Our target is a putative TonB protein from Pseudomonas, or possibly one domain of it: MSKEAPDYPERALDKGIEGDCTVVYDVSPQGKVVNPQVQGSCHPLFMRPSLAAAETFRYQPRIVEGRAVMVSGVKNTFHYRIK

Our starting design is a 74-residue minibinder: MSDRYKVNLTQPGPVRLRRDSRGRLRVVQVEMTPEVEVDENGNFIAGSENLVPDSEGYTEEELLAAVERAKRRQ

Predicted structure:
């Protein structure tokens, strides 16, 4: 499994659009991303690539009293920049 | 039993070359800043770390600095 920052959308490149996009999600007991959603202001062009990237993430399961648990409210912010 | 800190750890994302729809070569970078939980020693608390990073990870110094920033915010 590769570490995958989102692709930079071609239409954002065409228009010179930069921005940040915060995605919030839960982490399942198996360490998978559940129900990723954009939080706050995010340019529409960045929404889909940010959500797609988040869906590829995997986490170490959190163990509480010998049982794997769901972790809620996990966030990642993507910073789209043209140099 | 240790205190927990939520910290933002910006990963320097890869600088990449992309062509726009007109064929122009553009230089782009998408950095990621996960919000993670760490203990006072900078150890990740499970379920909070990004398991698929673009970088090799964080040095001890970076983690401790993030903990110190979080302590000042508390």
């Amino acid at each position: 499994m590769s570490k995958e920052a989102p692709d930079y959308p071609e239409r954002a490149l065409d228009k010179g659009i930069e921005g940040d996009c915060t995605v919030v999600y839960d982490v399942s007991p198996q360490g998978k991303v559940v129900n990723p959603q954009v939080q706050g202001s995010c340019h529409p062009l960045f929404m889909r690539p940010s959500l797609a990237a988040a869906e590829t993430f995997r986490y170490q399961p959190r163990i509480v009293e010998g049982r794997a648990v769901m972790v809620s409210g996990v966030k990642n912010t993507f910073h789209y920049r043209i140099k | 039993m240790s205190d927990r800190y939520k910290v933002n750890l910006t990963q320097p994302g890869p600088v990449r070359l992309r062509r726009d729809s007109r064929g122009r070569l553009r230089v782009v970078q998408v950095e990621m800043t996960p919000e993670v939980e760490v203990d006072e020693n900078g150890n990740f608390i499970a379920g909070s770390e990004n398991l698929v990073p673009d970088s090799e990870g964080y040095t001890e110094e970076e983690l401790l600095a993030a903990v110190e920033r979080a302590k000042r915010r508390q």

The site is an exposed strand edge. The binder's third strand pairs with the target's backbone from K75 to K83, laying side chains against target A5, P6, F78 and Y80. On one flank lies a target helix carrying L13 and D14, and on the other a target loop around Y59 and R62. None of these binders has been made or assayed, so every structure and outcome is a prediction. Each variant alters the best binder so far, which we call the parent sequence.

We begin with P34Q/V36F/G47Q. On the pairing strand, P34 grazes target K75 and N76, and V36 has no steady partner; loop residue G47 bonds backbone to backbone with target Q60. With these substitutions in place, the binder is predicted to match the parent sequence, which stays. Q34 gains a hydrogen bond to target K3 while Q47 loses the backbone bond, so the effects may cancel.

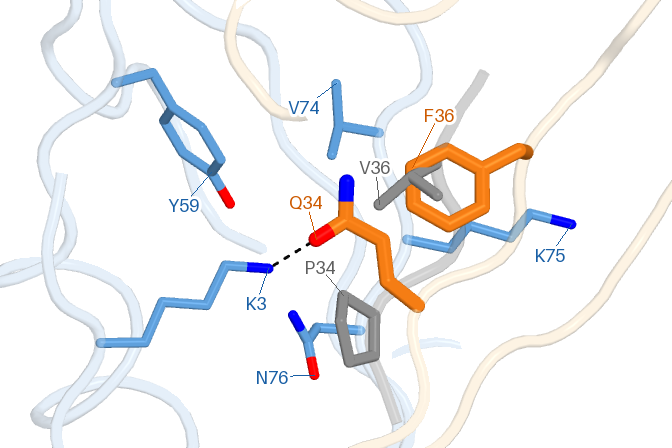
P34Q and V36F near target K3, K75 and N76, with old side chains gray, new ones orange and target residues blue. Dashes in these pictures mark polar contacts in a single prediction; some don't hold up in repeat predictions, and the text doesn't count them.

Next is G47R/L51Q, in the binder loop where G47 bonds to target Q60 and L51 rests against target Y59 and Q60. This variant's predicted binding is weaker than the parent's. Neither new residue holds a steady contact, suggesting that the loop loses its footing.

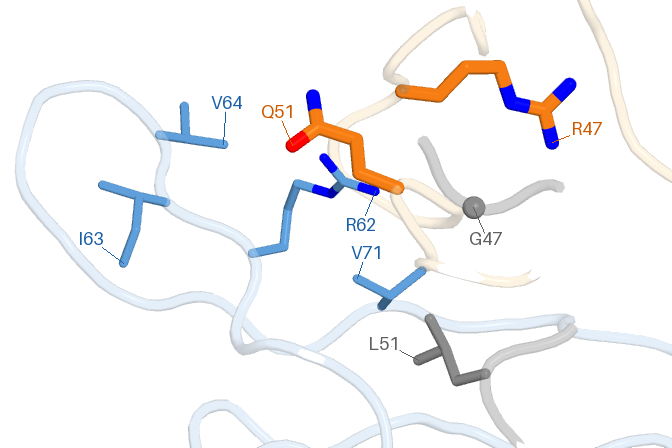
L51Q and G47R near target R62 and V71, with the old binder laid onto the new pose.

Now take E31D/N50D. Strand residue E31 pairs with target H79, and loop residue N50 brushes target R58 and Y59. If tested, this variant should come out ahead, and it becomes the parent sequence. D31 keeps the same contacts, while D50 forms a salt bridge and a backbone hydrogen bond with target K3. That charge pairing may explain the gain, though neither substitution is tried alone.

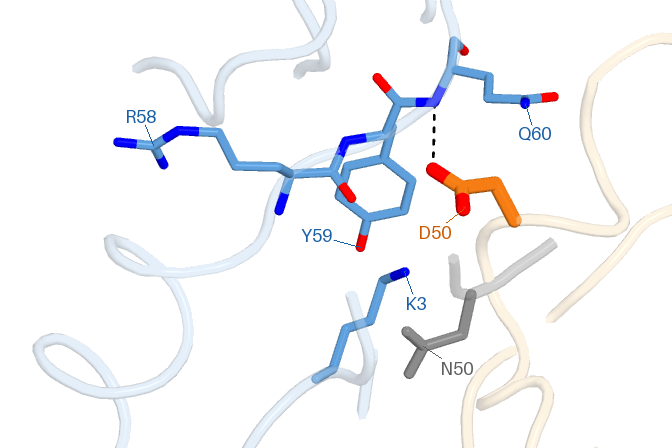
N50D near target K3, Y59 and Q60, with the old binder laid onto the new pose.

S21N/V30K changes a loop serine that bonds to target E10 and D14, and a strand valine nestled against target P6 and Y80. With both in place, the binder is predicted to fall far short of the parent. No reliable bound pose emerges. Burying a lysine's charge among nonpolar groups is a plausible cause, but N21 may contribute.

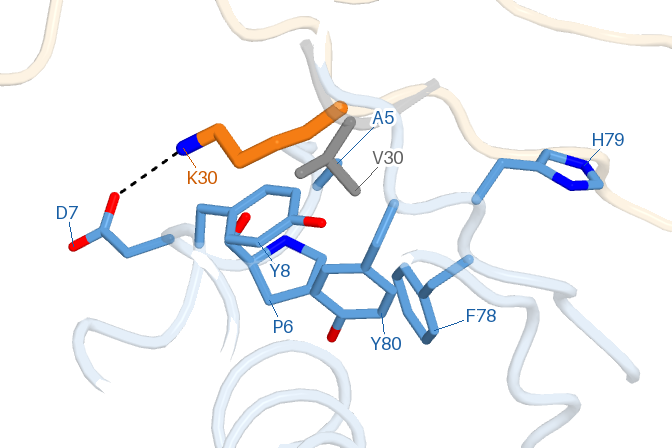
V30K among target P6, F78 and Y80.

V27E/V30S replaces the same valine, along with V27, which pairs with target K83. Here the computed binding is far weaker than the parent's. E27 preserves the pairing, and S30 bonds to the backbone of target P6 but gives up target Y80. Contacts on both flanks also disappear. A small polar group probably makes poor use of this hydrophobic patch.

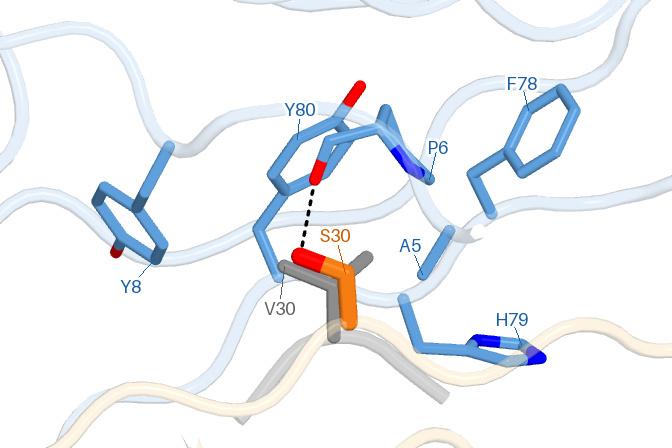
V30S beside target P6, F78 and Y80.

In P34Q/S55P we return to the proline skimming target K75 and N76, and change a loop serine with no steady partner. In a test, this variant should beat the parent, and both substitutions carry forward. Q34 bonds to target K3 and the backbone of K75, while binder V30 and M32 gain packing against target F78 and F57, respectively. Removing a strand proline may let the strand settle, although P55 could also help by stiffening its loop.

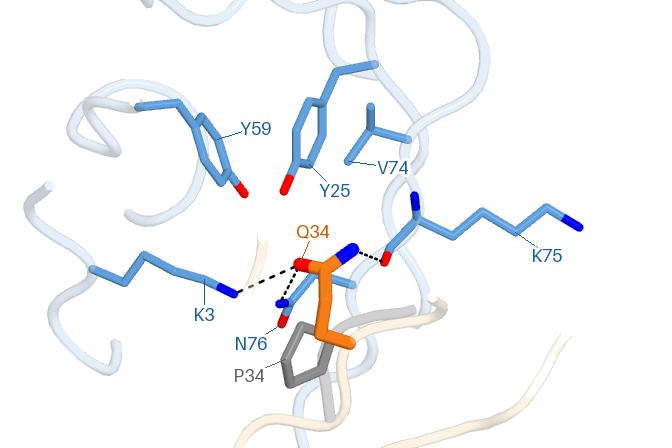
P34Q near target K3, K75 and N76.

Consider D31P/L51F. D31 pairs with target H79, and L51 now lies against target Y59 and V74, its backbone bonded to target K3. With this pair in place, the binder is expected to underperform the parent. P31 retains its partner, but F51 keeps only V74, and binder E35 loses its backbone bond to target K75. The ring may fit poorly where leucine sits, and proline may strain the strand.

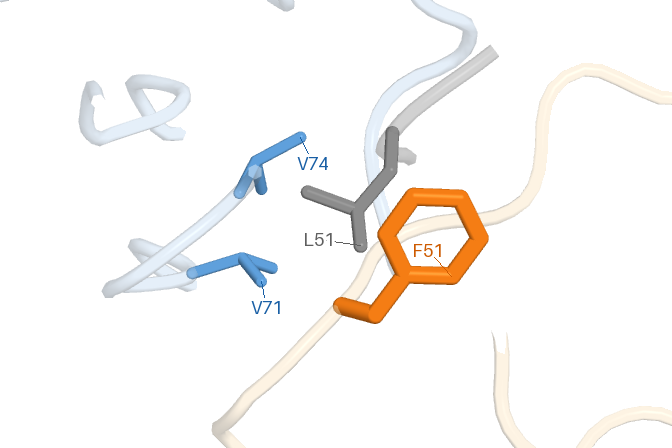
L51F near target V71 and V74, with the old binder laid onto the new pose.

D50L/P53I alters two loop residues: D50, by now only grazing target M1, Y59 and Q60, and P53, which leans on M1. Modelled binding is on par with the parent's, so we keep the parent. L50 meets target Q60 and R62, and I53 meets target M1 and K3. The extra packing brings no clear benefit, and the aspartate appears dispensable here.

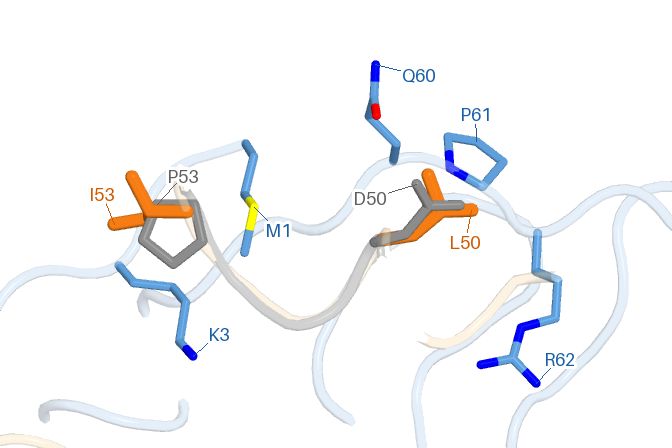
D50L and P53I near target M1, K3, Q60 and R62.

V30Y/S48V/L51F changes the valine against target P6, F78 and Y80, a loop serine brushing target R62, and the leucine on target Y59 and V74. If tested, it should finish far behind the parent. There is no dependable pose to inspect, but tyrosine may be too large for the valine's place, and F51 has already appeared in a setback.

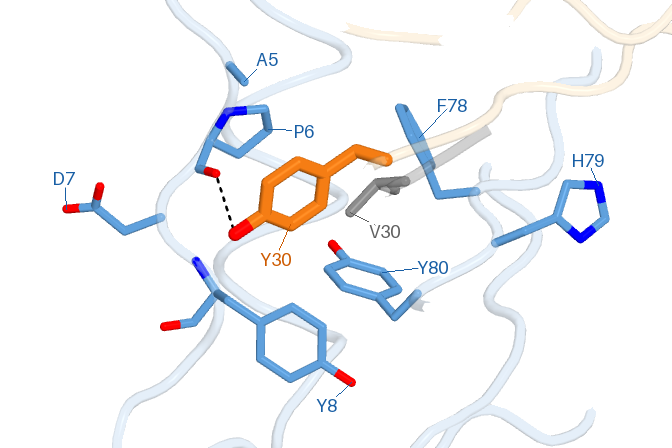
V30Y among target P6, F78 and Y80.

R26A/L51S shortens a strand arginine lying on target L13, and that same loop leucine. With these in place, the binder is predicted to do worse than the parent. A26 and S51 hardly reach target L13 and V74, and binder Q34 and E35 lose their bonds to target K75. The leucine may help support that end of the strand.

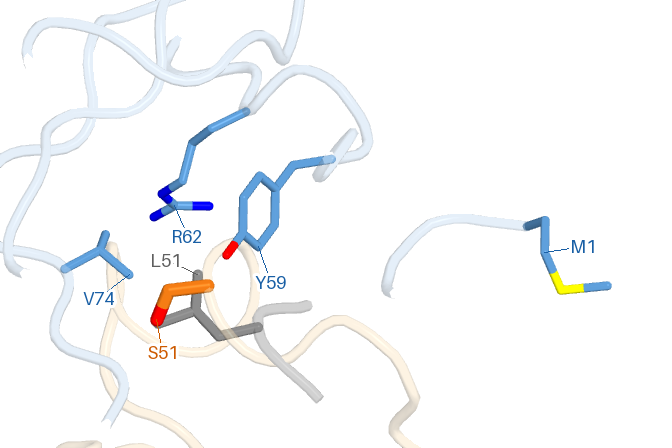
L51S near target Y59 and V74.

Then comes E35D/G47A. E35 pairs with target K75, and the backbone of G47 now bonds to target R62. This variant's predicted binding is much weaker than the parent's. Both contacts fade to a light touch, and binder Q34, L51 and P53 lose interactions too. Aspartate's lower strand preference could matter, as could the loss of glycine's backbone freedom.

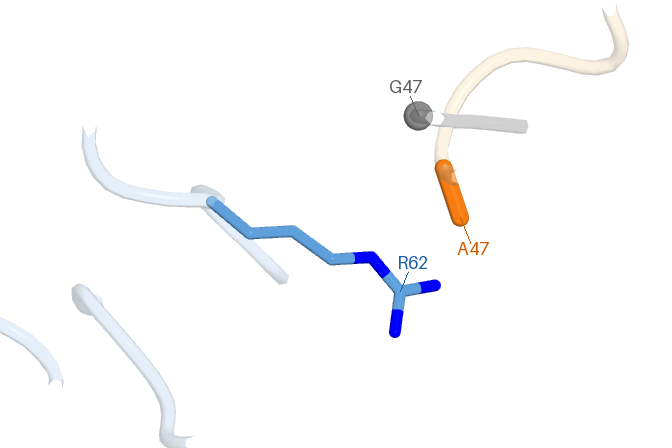
G47A beside target R62.

R18M/V28W/Q34E involves three strand residues. R18 bonds to the backbone of target Y8, V28 rests on Y8, and Q34 bonds to target K3 and K75. Put to a test, it should trail the parent. M18 and W28 pack around target L13, and E34 forms a salt bridge with K3. These additions apparently fail to repay the lost bonds to the target's backbone.

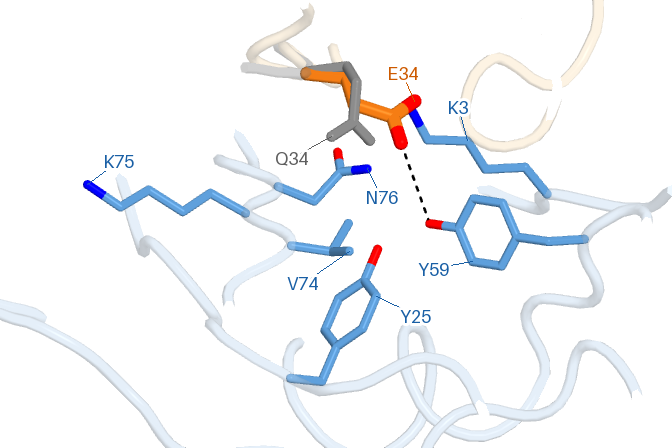
Q34E near target K3 and K75.

D31N/M32P/Q34D falls in the middle of the pairing strand. D31 pairs with target H79, M32 sits among target K3, E4, A5, F57 and F78, and Q34 links target K3 and K75. So substituted, the binder is predicted to underperform the parent by a wide margin. D34 makes a salt bridge with K3, but P32 keeps only A5 and F78, and binder E35 unpairs from K75. Proline probably sacrifices both methionine's reach and regular strand geometry.

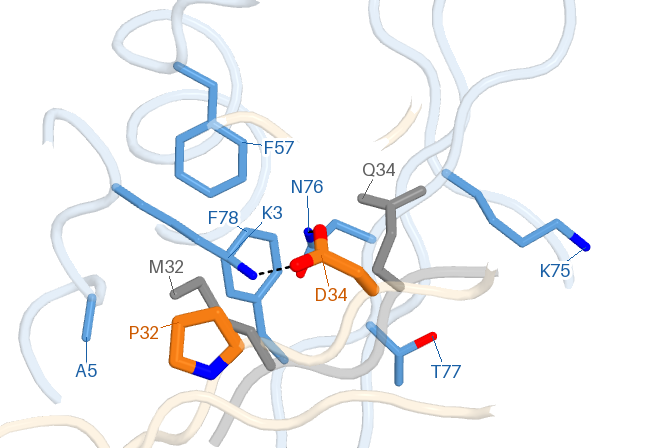
M32P and Q34D near target K3, F57, K75 and F78.

D54H/G57E/E60R changes two loop residues and a helix residue, none in steady contact with the target. Its computed binding is stronger than the parent's, and it becomes the parent sequence. The new residues have no steady partners either, so contacts do not explain the gain.

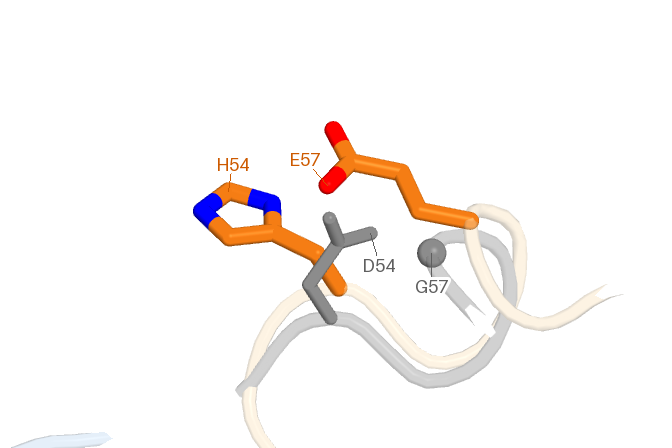
D54H and G57E, with no target residue close enough to draw.

L51W/V52W replaces the leucine on target Y59 and V74 and its loop neighbor, which grazes target M1. If tested, this variant should land far behind the parent. The tryptophans only brush target R62 and Y59, and binder Q34 and E35 let go of target K75. Their bulk likely displaces the loop.

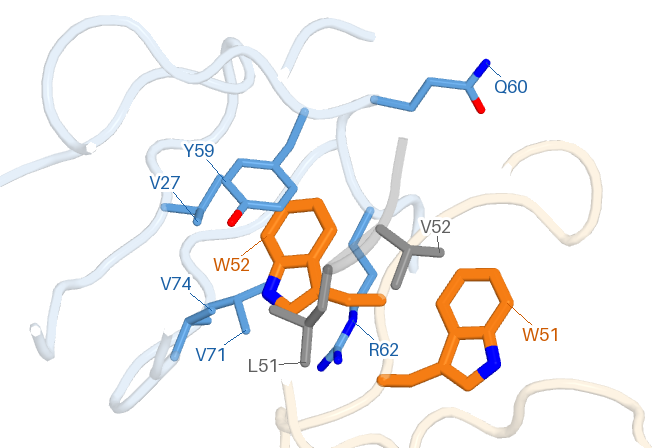
L51W and V52W near target Y59, R62 and V74, with the old binder laid onto the new pose.

D20H/D31S changes a second-strand aspartate touching target L13 and the aspartate paired with target H79. With both in place, the binder is expected to match the parent, which we retain. H20 bonds to the backbone of target D14, and S31 preserves the pairing, consistent with position 31 working largely through its backbone.

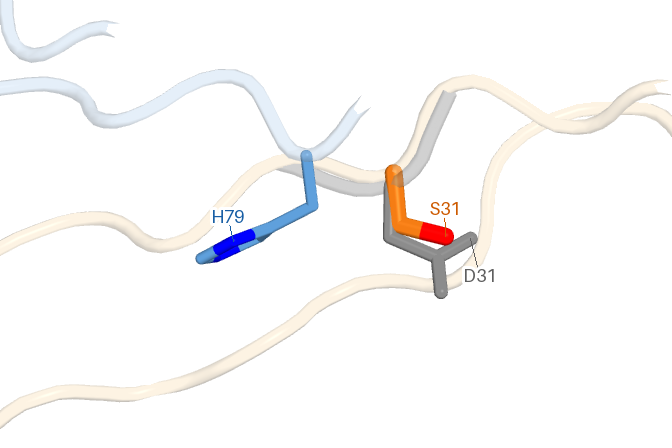
D31S beside target H79.

The best design overall carries E31D/P34Q/N50D/D54H/S55P/G57E/E60R and is predicted to bind far better than the start, with a confidently modelled interface: MSDRYKVNLTQPGPVRLRRDSRGRLRVVQVDMTQEVEVDENGNFIAGSEDLVPHPEEYTREELLAAVERAKRRQ

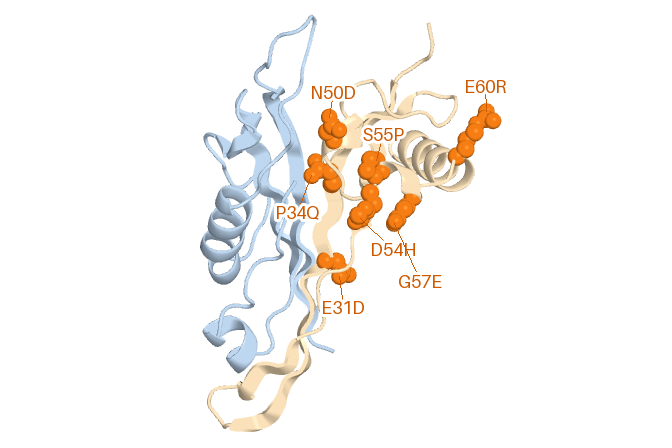
The final complex, with the target pale blue, the binder pale orange and side chains that differ from the start as orange spheres.

So what does this target want? Our substitutions come in groups, so preferences at single positions are inferences. The predictions favor a binder strand, residues 27 to 35, paired along the target's edge all the way to K75. On it they favor a compact hydrophobe, valine, at 30 against target P6, F78 and Y80, and a flexible methionine at 32 reaching target F57 and F78. Glutamine at 34 bonds to both target K3 and the K75 backbone, and glutamate at 35 maintains the pairing, while position 31 accepts aspartate or serine.

In the binder's loop, the predictions favor glycine at 47 and leucine at 51, against target Y59 and V74. They disfavor charged, polar or bulky residues at binder position 30, polar or aromatic ones at 51, proline within the pairing strand, and trading bonds to the target's backbone for a salt bridge.